Biochemist: The starting design is an 87-residue minibinder against a Rotaria tetratricopeptide repeat protein 7 N-terminal domain-containing protein, possibly just one domain of it.

Target: MATGTPTTNSHSGKHRLDPEIEKYRLELNWAKILDKLKSVKVSEYVKFLEGEAQLEYYLQQYPLTDYRHIEQSRNDLIRVENLLKSGGSIRSFEGQCLLAKLYYAQSRYDECLTYVNLAISSIPNDINQQSNRSSLLLAEIYALNGLLLEKKMKIYLK

Starting binder: MTEEEKGLSDEELVELYKKQIQEFAKKSLPILWDQFYESSKVLKVQRKILGILEIVADIMKKYGVEGYEEFKASHDELLREVEEALA

Modelled complex:
Amino acid sequence: MATGTPTTNSHSGKHRLDPEIEKYRLELNWAKILDKLKSVKVSEYVKFLEGEAQLEYYLQQYPLTDYRHIEQSRNDLIRVENLLKSGGSIRSFEGQCLLAKLYYAQSRYDECLTYVNLAISSIPNDINQQSNRSSLLLAEIYALNGLLLEKKMKIYLK
Amino acid sequence: MTEEEKGLSDEELVELYKKQIQEFAKKSLPILWDQFYESSKVLKVQRKILGILEIVADIMKKYGVEGYEEFKASHDELLREVEEALA
Repeated sequence: MATGTPTTNSHSGKHRLDPEIEKYRLELNWAKILDKLKSVKVSEYVKFLEGEAQLEYYLQQYPLTDYRHIEQSRNDLIRVENLLKSGGSIRSFEGQCLLAKLYYAQSRYDECLTYVNLAISSIPNDINQQSNRSSLLLAEIYALNGLLLEKKMKIYLK
Repeated sequence: MTEEEKGLSDEELVELYKKQIQEFAKKSLPILWDQFYESSKVLKVQRKILGILEIVADIMKKYGVEGYEEFKASHDELLREVEEALA
């Protein structure tokens, strides 16, 4: 498995975490990550992991294309935004992907586009050697880009 | 709004965005397929990427992007295979 230390992620705390956390991230088992983090000392990287897991757990229930929960997602995700930003997400490819997803779920499309563009400009040169988690986030960024273009089209078509 | 978008009529903007959607699909599909095959050890990730590919397929169908039918056939076949492996 090609798992590298993220070049733009937090440089503290990652090497001291339970190796099962990366396993659960690859398995998309966000509930297990949240459970594991209850007993871990708070750090910048732990805030990132909690923010990621909270967002992804929410999105398992309310996918990005589900219009029925857009207004409620704004209120439920305020804490997640704070966790991700405190976790360094503004500065990393993976964090920028997560912030784009967070803003899309809240119908904050200008902010979503900002982070889609940042993430695309921050794609690691060795992306084909990245972990399966980074691969999924990259795929999601391209889908968000397409969904944002579609929203522009709908303004002018209707 | 970009420099290219300024001064364009509504009809010209629609045509610009149609071209952007076609380029989006052309650029995205090879990347998404690469990520799908790179994820072969984690079937749950592969299934998620196929779901993302379905979003792209829906956009391609809606806006008449060339290659949709071949893409859809490949996607549906792989989805059946991944779902069977997870069952």

How does it sit?

Structural biologist: All structures and outcomes here are computed predictions, unchecked by experiment. Two binder helices lie along the target's helical stretch from N132 to Y156. The first runs from binder V14, against target M153, Y156 and L157, to binder Q35, beside target S135. The second contributes a row of isoleucines.

Biochemist: Does Y63W tend to improve or spoil binding?

Structural biologist: It seems to do neither in the predictions. Like tyrosine, tryptophan at this second-helix position rests against target E150, M153 and L157. It adds a hydrogen bond to E150 without evident benefit, so Y63 stays.

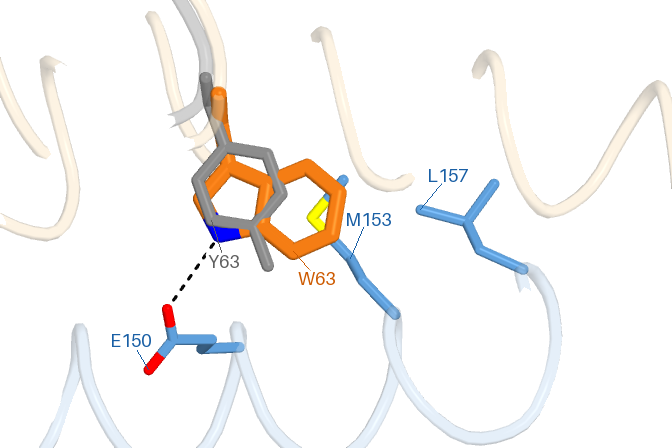
Binder Y63W, with the old side chain gray, the new one orange, and target E150, M153 and L157 blue. Dashes in these pictures mark polar contacts in a single prediction; the discussion ignores those that don't recur across predictions.

Biochemist: Does I59V do anything to binding?

Structural biologist: Yes, it greatly weakens predicted binding. In the second helix, isoleucine lies against target G146 and L147, while valine only grazes G146 and E150. Glycine has no side chain, so the binder probably needs the extra reach to fill that space.

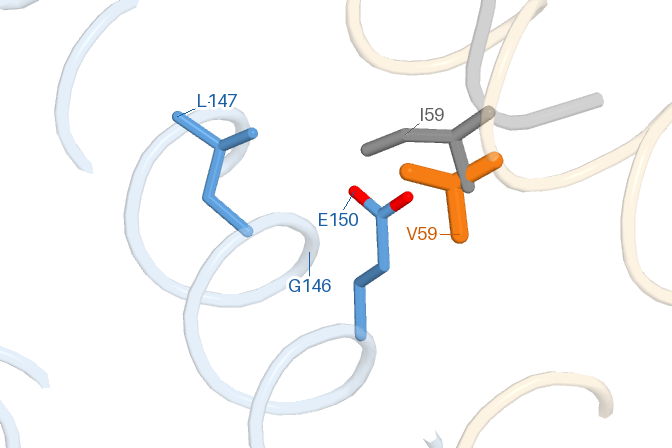
Binder I59V with target G146, L147 and E150.

Biochemist: Your verdict on Q35L: a help, a hindrance, or neither?

Structural biologist: A predicted help, making this the current lead. Glutamine's hydrogen bond to target S135 goes, but leucine still touches S135 and L138 and adds A139. A nonpolar side chain plausibly suits those last two neighbours.

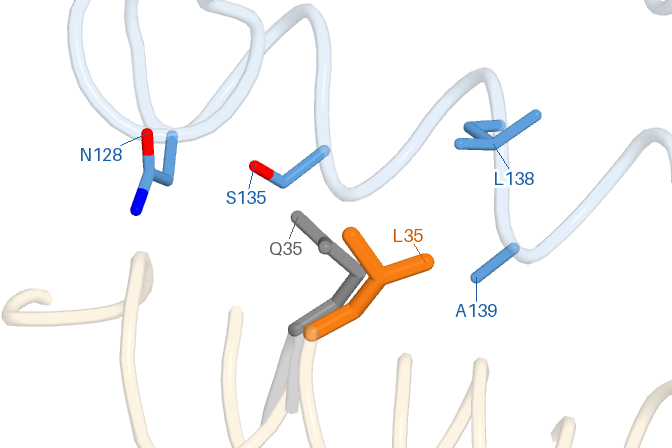
Binder Q35L with target S135, L138 and A139.

Biochemist: Up, down, or flat: how does M1L/L13F/I52L/Y63H affect binding?

Structural biologist: Down, as modelled. Binder L1, at the chain's tip, meets target K152; F13 extends from target Y156 to K152 and M153; and L52 adds target A143. However, binder H63 loses target M153 while keeping the E150 hydrogen bond, and binder V14 loses target Y156 and L157. Those losses may outweigh the gains, but no single substitution can be blamed.

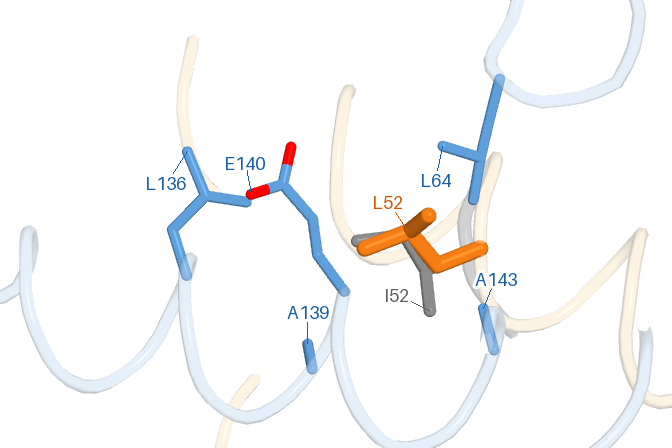
Binder I52L with target A139, E140 and A143.

Biochemist: Does L32Y improve binding or spoil it?

Structural biologist: It improves predicted binding and joins Q35L in the current lead. Leucine at this first-helix position touches target A139 and Y142. Tyrosine touches L136 and A139 and hydrogen-bonds to the target's E140 backbone, which may help anchor the helix.

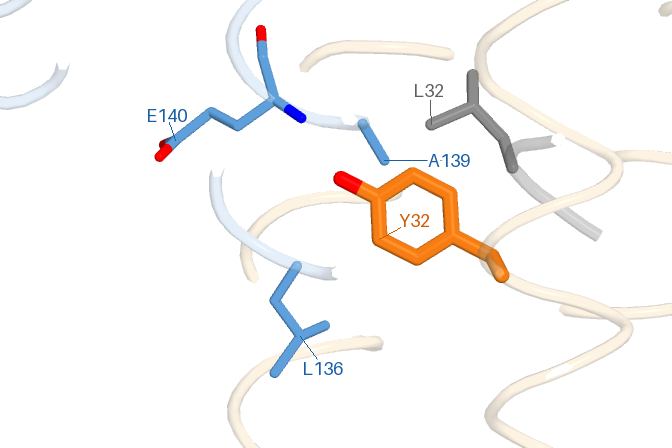
Binder L32Y with target L136, A139 and E140, the old binder laid onto the new pose.

Biochemist: Does F24N/S28A/Y32L/L35Q change binding at all?

Structural biologist: Yes, it strengthens predicted binding and becomes the current lead, with both earlier substitutions reversed. Binder L32 keeps target A139 but gives up tyrosine's hydrogen bond, while Q35 keeps leucine's neighbours. Midway along the first helix, F24 touches target Y142, N145 and L149; N24 drops L149 but hydrogen-bonds to N145. Binder A28 rests against target A139, replacing serine's hydrogen bond to that backbone. Binder K48 also gains a salt bridge to target E140. Smaller side chains at 24 and 28 may let the helices settle better, though their contributions cannot be separated.

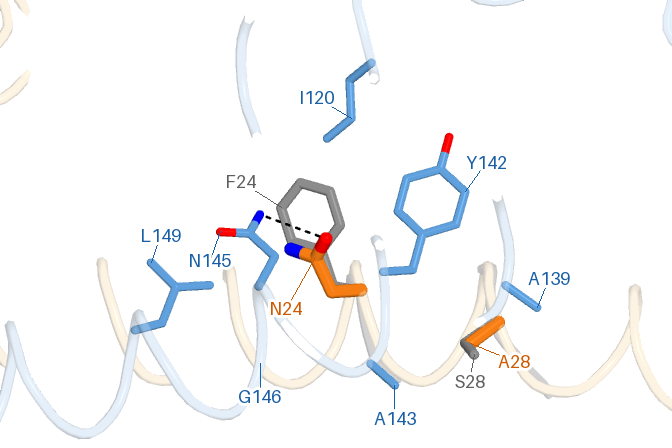
Binder F24N/S28A with target A139, Y142, N145 and L149.

Biochemist: Is Q35E a help, a hindrance, or neither?

Structural biologist: A hindrance, by prediction. Glutamate keeps target N132 and S135 but loses L136. Since glutamine and leucine both appear here in leads, the likely difficulty is a charge with no partner among these neighbours.

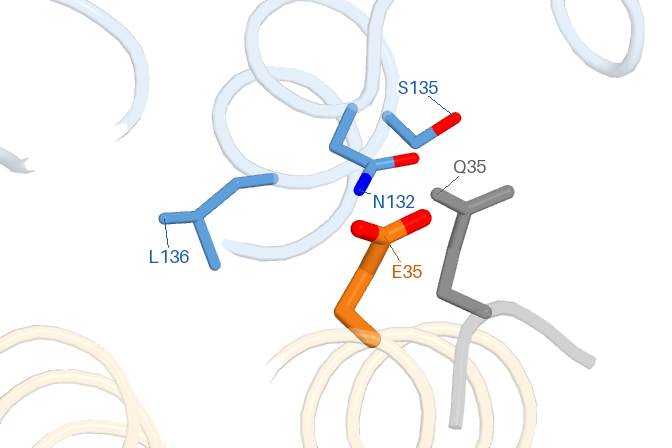
Binder Q35E with target N132, S135 and L136.

Biochemist: Up, down, or flat for Q20K?

Structural biologist: Predicted binding goes down. Glutamine in the first helix lies against target L149, which lysine hardly reaches. A charged tip may be a poorer cover for that leucine.

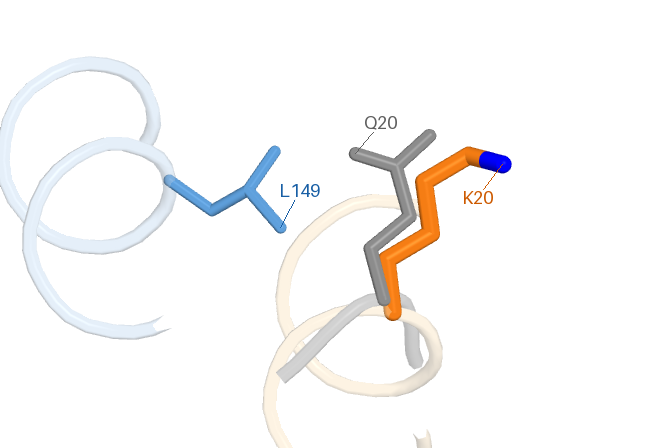
Binder Q20K with target L149.

Biochemist: Would K41M tend to improve or spoil binding?

Structural biologist: Neither, in the predictions. Lysine in the loop between the helices only brushes target L26, whereas methionine settles against it. That extra nonpolar contact apparently adds little, and K41 stays.

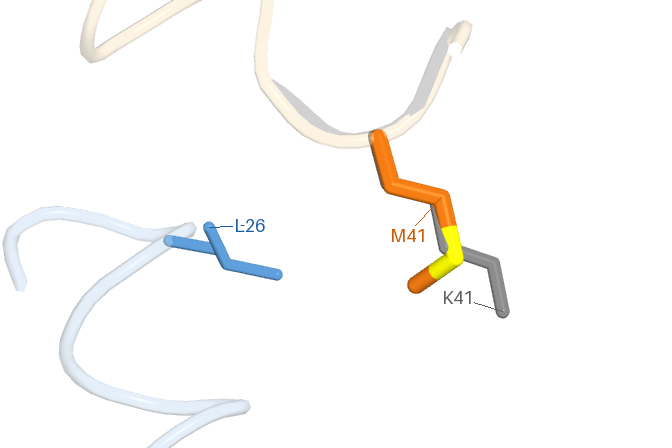
Binder K41M with target L26.

Biochemist: Does E38R do anything?

Structural biologist: Not really; it is computed to be neutral, so E38 stays. Late in the first helix, glutamate skims target N132, and arginine skims N128. With so little contact, reversing the charge seems unimportant.

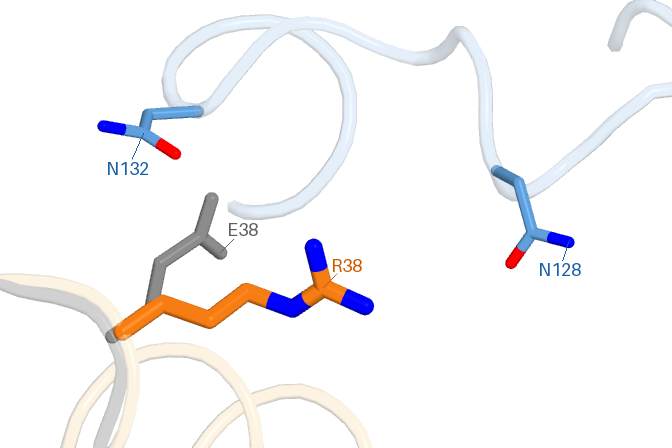
Binder E38R with target N128 and N132.

Biochemist: What is your verdict on K18Y?

Structural biologist: Neither help nor hindrance, as modelled. Both side chains reach from the first helix to target M153, and the ring finds no additional partner. The current lead keeps lysine.

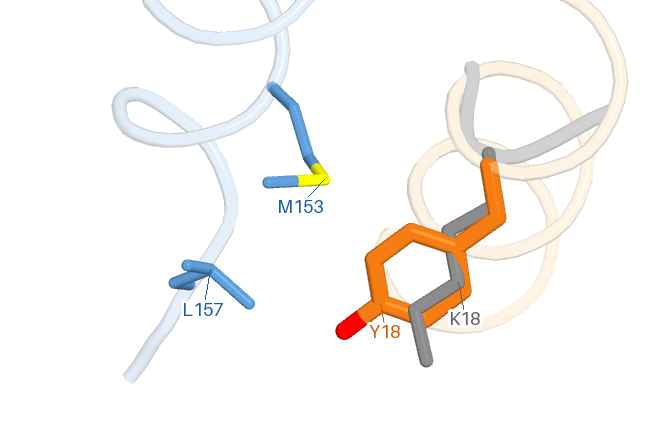
Binder K18Y with target M153 and L157.

Biochemist: Is binding up, down, or flat with I21Y?

Structural biologist: Sharply down in the predictions. Isoleucine in the first helix fits against target L149 and E150; tyrosine meets G146 instead. The salt bridge from binder E5 to target K152 disappears, as does binder A28's contact with target A139. The bulky ring probably disturbs how the whole helix sits.

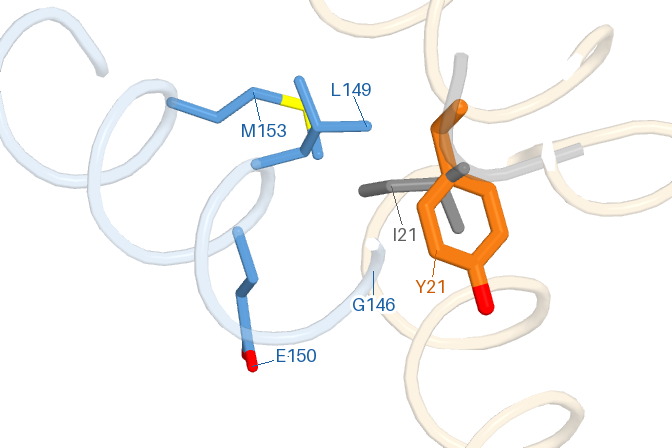
Binder I21Y with target G146, L149, E150 and M153.

Biochemist: Does V14K improve things or spoil them?

Structural biologist: It spoils predicted binding. Valine touches target M153, Y156 and L157. Lysine loses Y156, and so does binder D10. This hydrophobic patch seems poorly suited to a charged side chain.

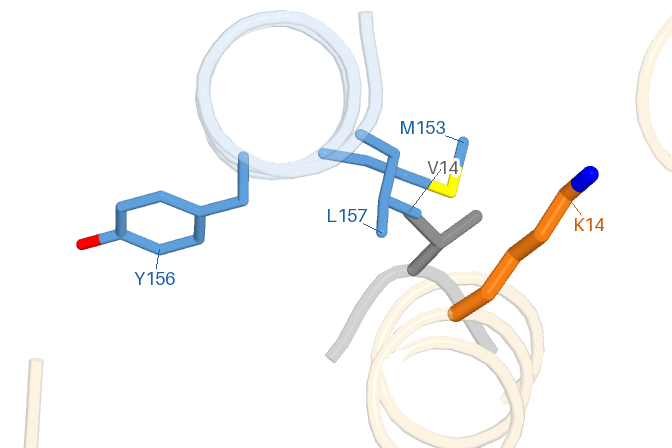
Binder V14K with target M153, Y156 and L157.

Biochemist: Does K48R have any effect?

Structural biologist: Yes, it weakens modelled binding. From the second helix, lysine forms salt bridges with target E56 and E140. Arginine gains target L28 but bridges only to E140, and remains near the target's positive K101. Lysine's compact charged tip may fit better between the two acids.

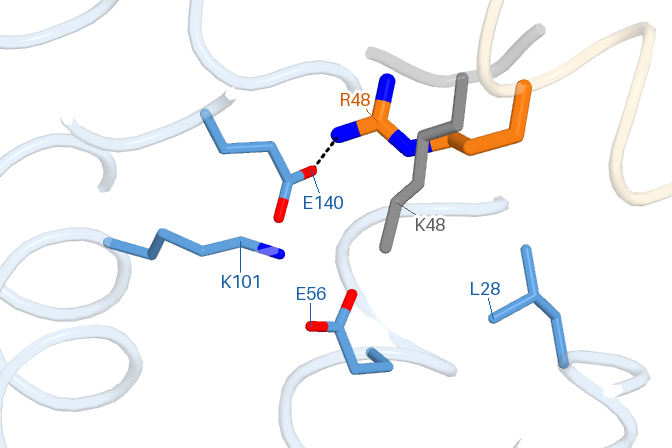
Binder K48R with target L28, E56, K101 and E140.

Biochemist: And L13P/V14I/E38Q/L53E: help, hindrance, or neither?

Structural biologist: A predicted hindrance. Binder positions 13 and 14 keep their partners around target Y156, and Q38 still only grazes target N132. In the second helix, L53 touches target A143, whereas E53 has no stable partner. Losing that contact could hurt, as could proline in a helix, but this step cannot distinguish the causes.

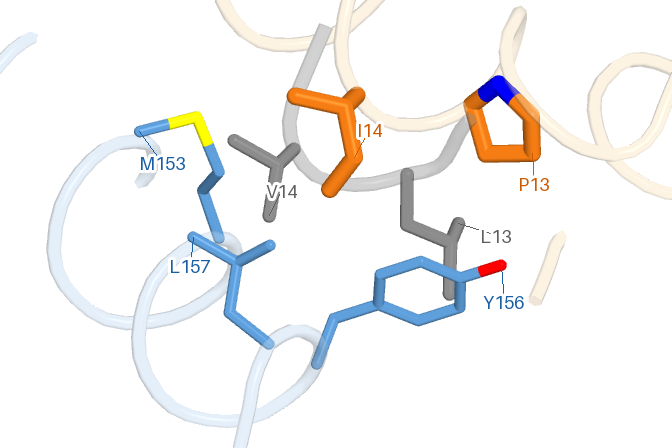
Binder L13P/V14I with target M153, Y156 and L157.

Biochemist: Which design ranks highest overall?

Structural biologist: The starting binder with F24N/S28A, predicted to bind far better than the start, with a confidently modelled interface.

Final binder: MTEEEKGLSDEELVELYKKQIQENAKKALPILWDQFYESSKVLKVQRKILGILEIVADIMKKYGVEGYEEFKASHDELLREVEEALA

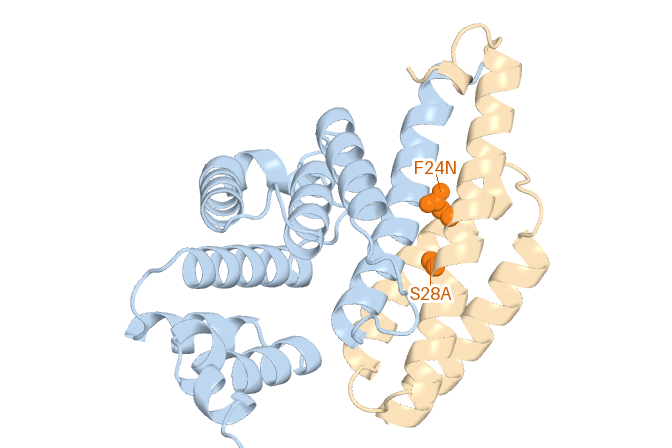
The final complex, with the target pale blue, the binder pale orange and the F24N/S28A side chains as orange spheres.

Biochemist: So what does this target want from a binder?

Structural biologist: The predictions favor a closely fitted, mostly nonpolar face: binder V14 against target M153, Y156 and L157, I21 against target L149, and I59 against target L147. They favor binder N24 and A28 as a pair, offering a hydrogen bond to target N145 and a small surface to A139. They also favor an uncharged residue at binder position 35 and lysine at 48, between target E56 and E140. Either tyrosine or tryptophan serves at binder position 63, while 18, 38 and 41 tolerate the substitutions tried.

On the binder, the predictions argue against lysine at 14 or 20, glutamate at 35 and arginine at 48, and most strongly against enlarging I21 to tyrosine or shortening I59 to valine.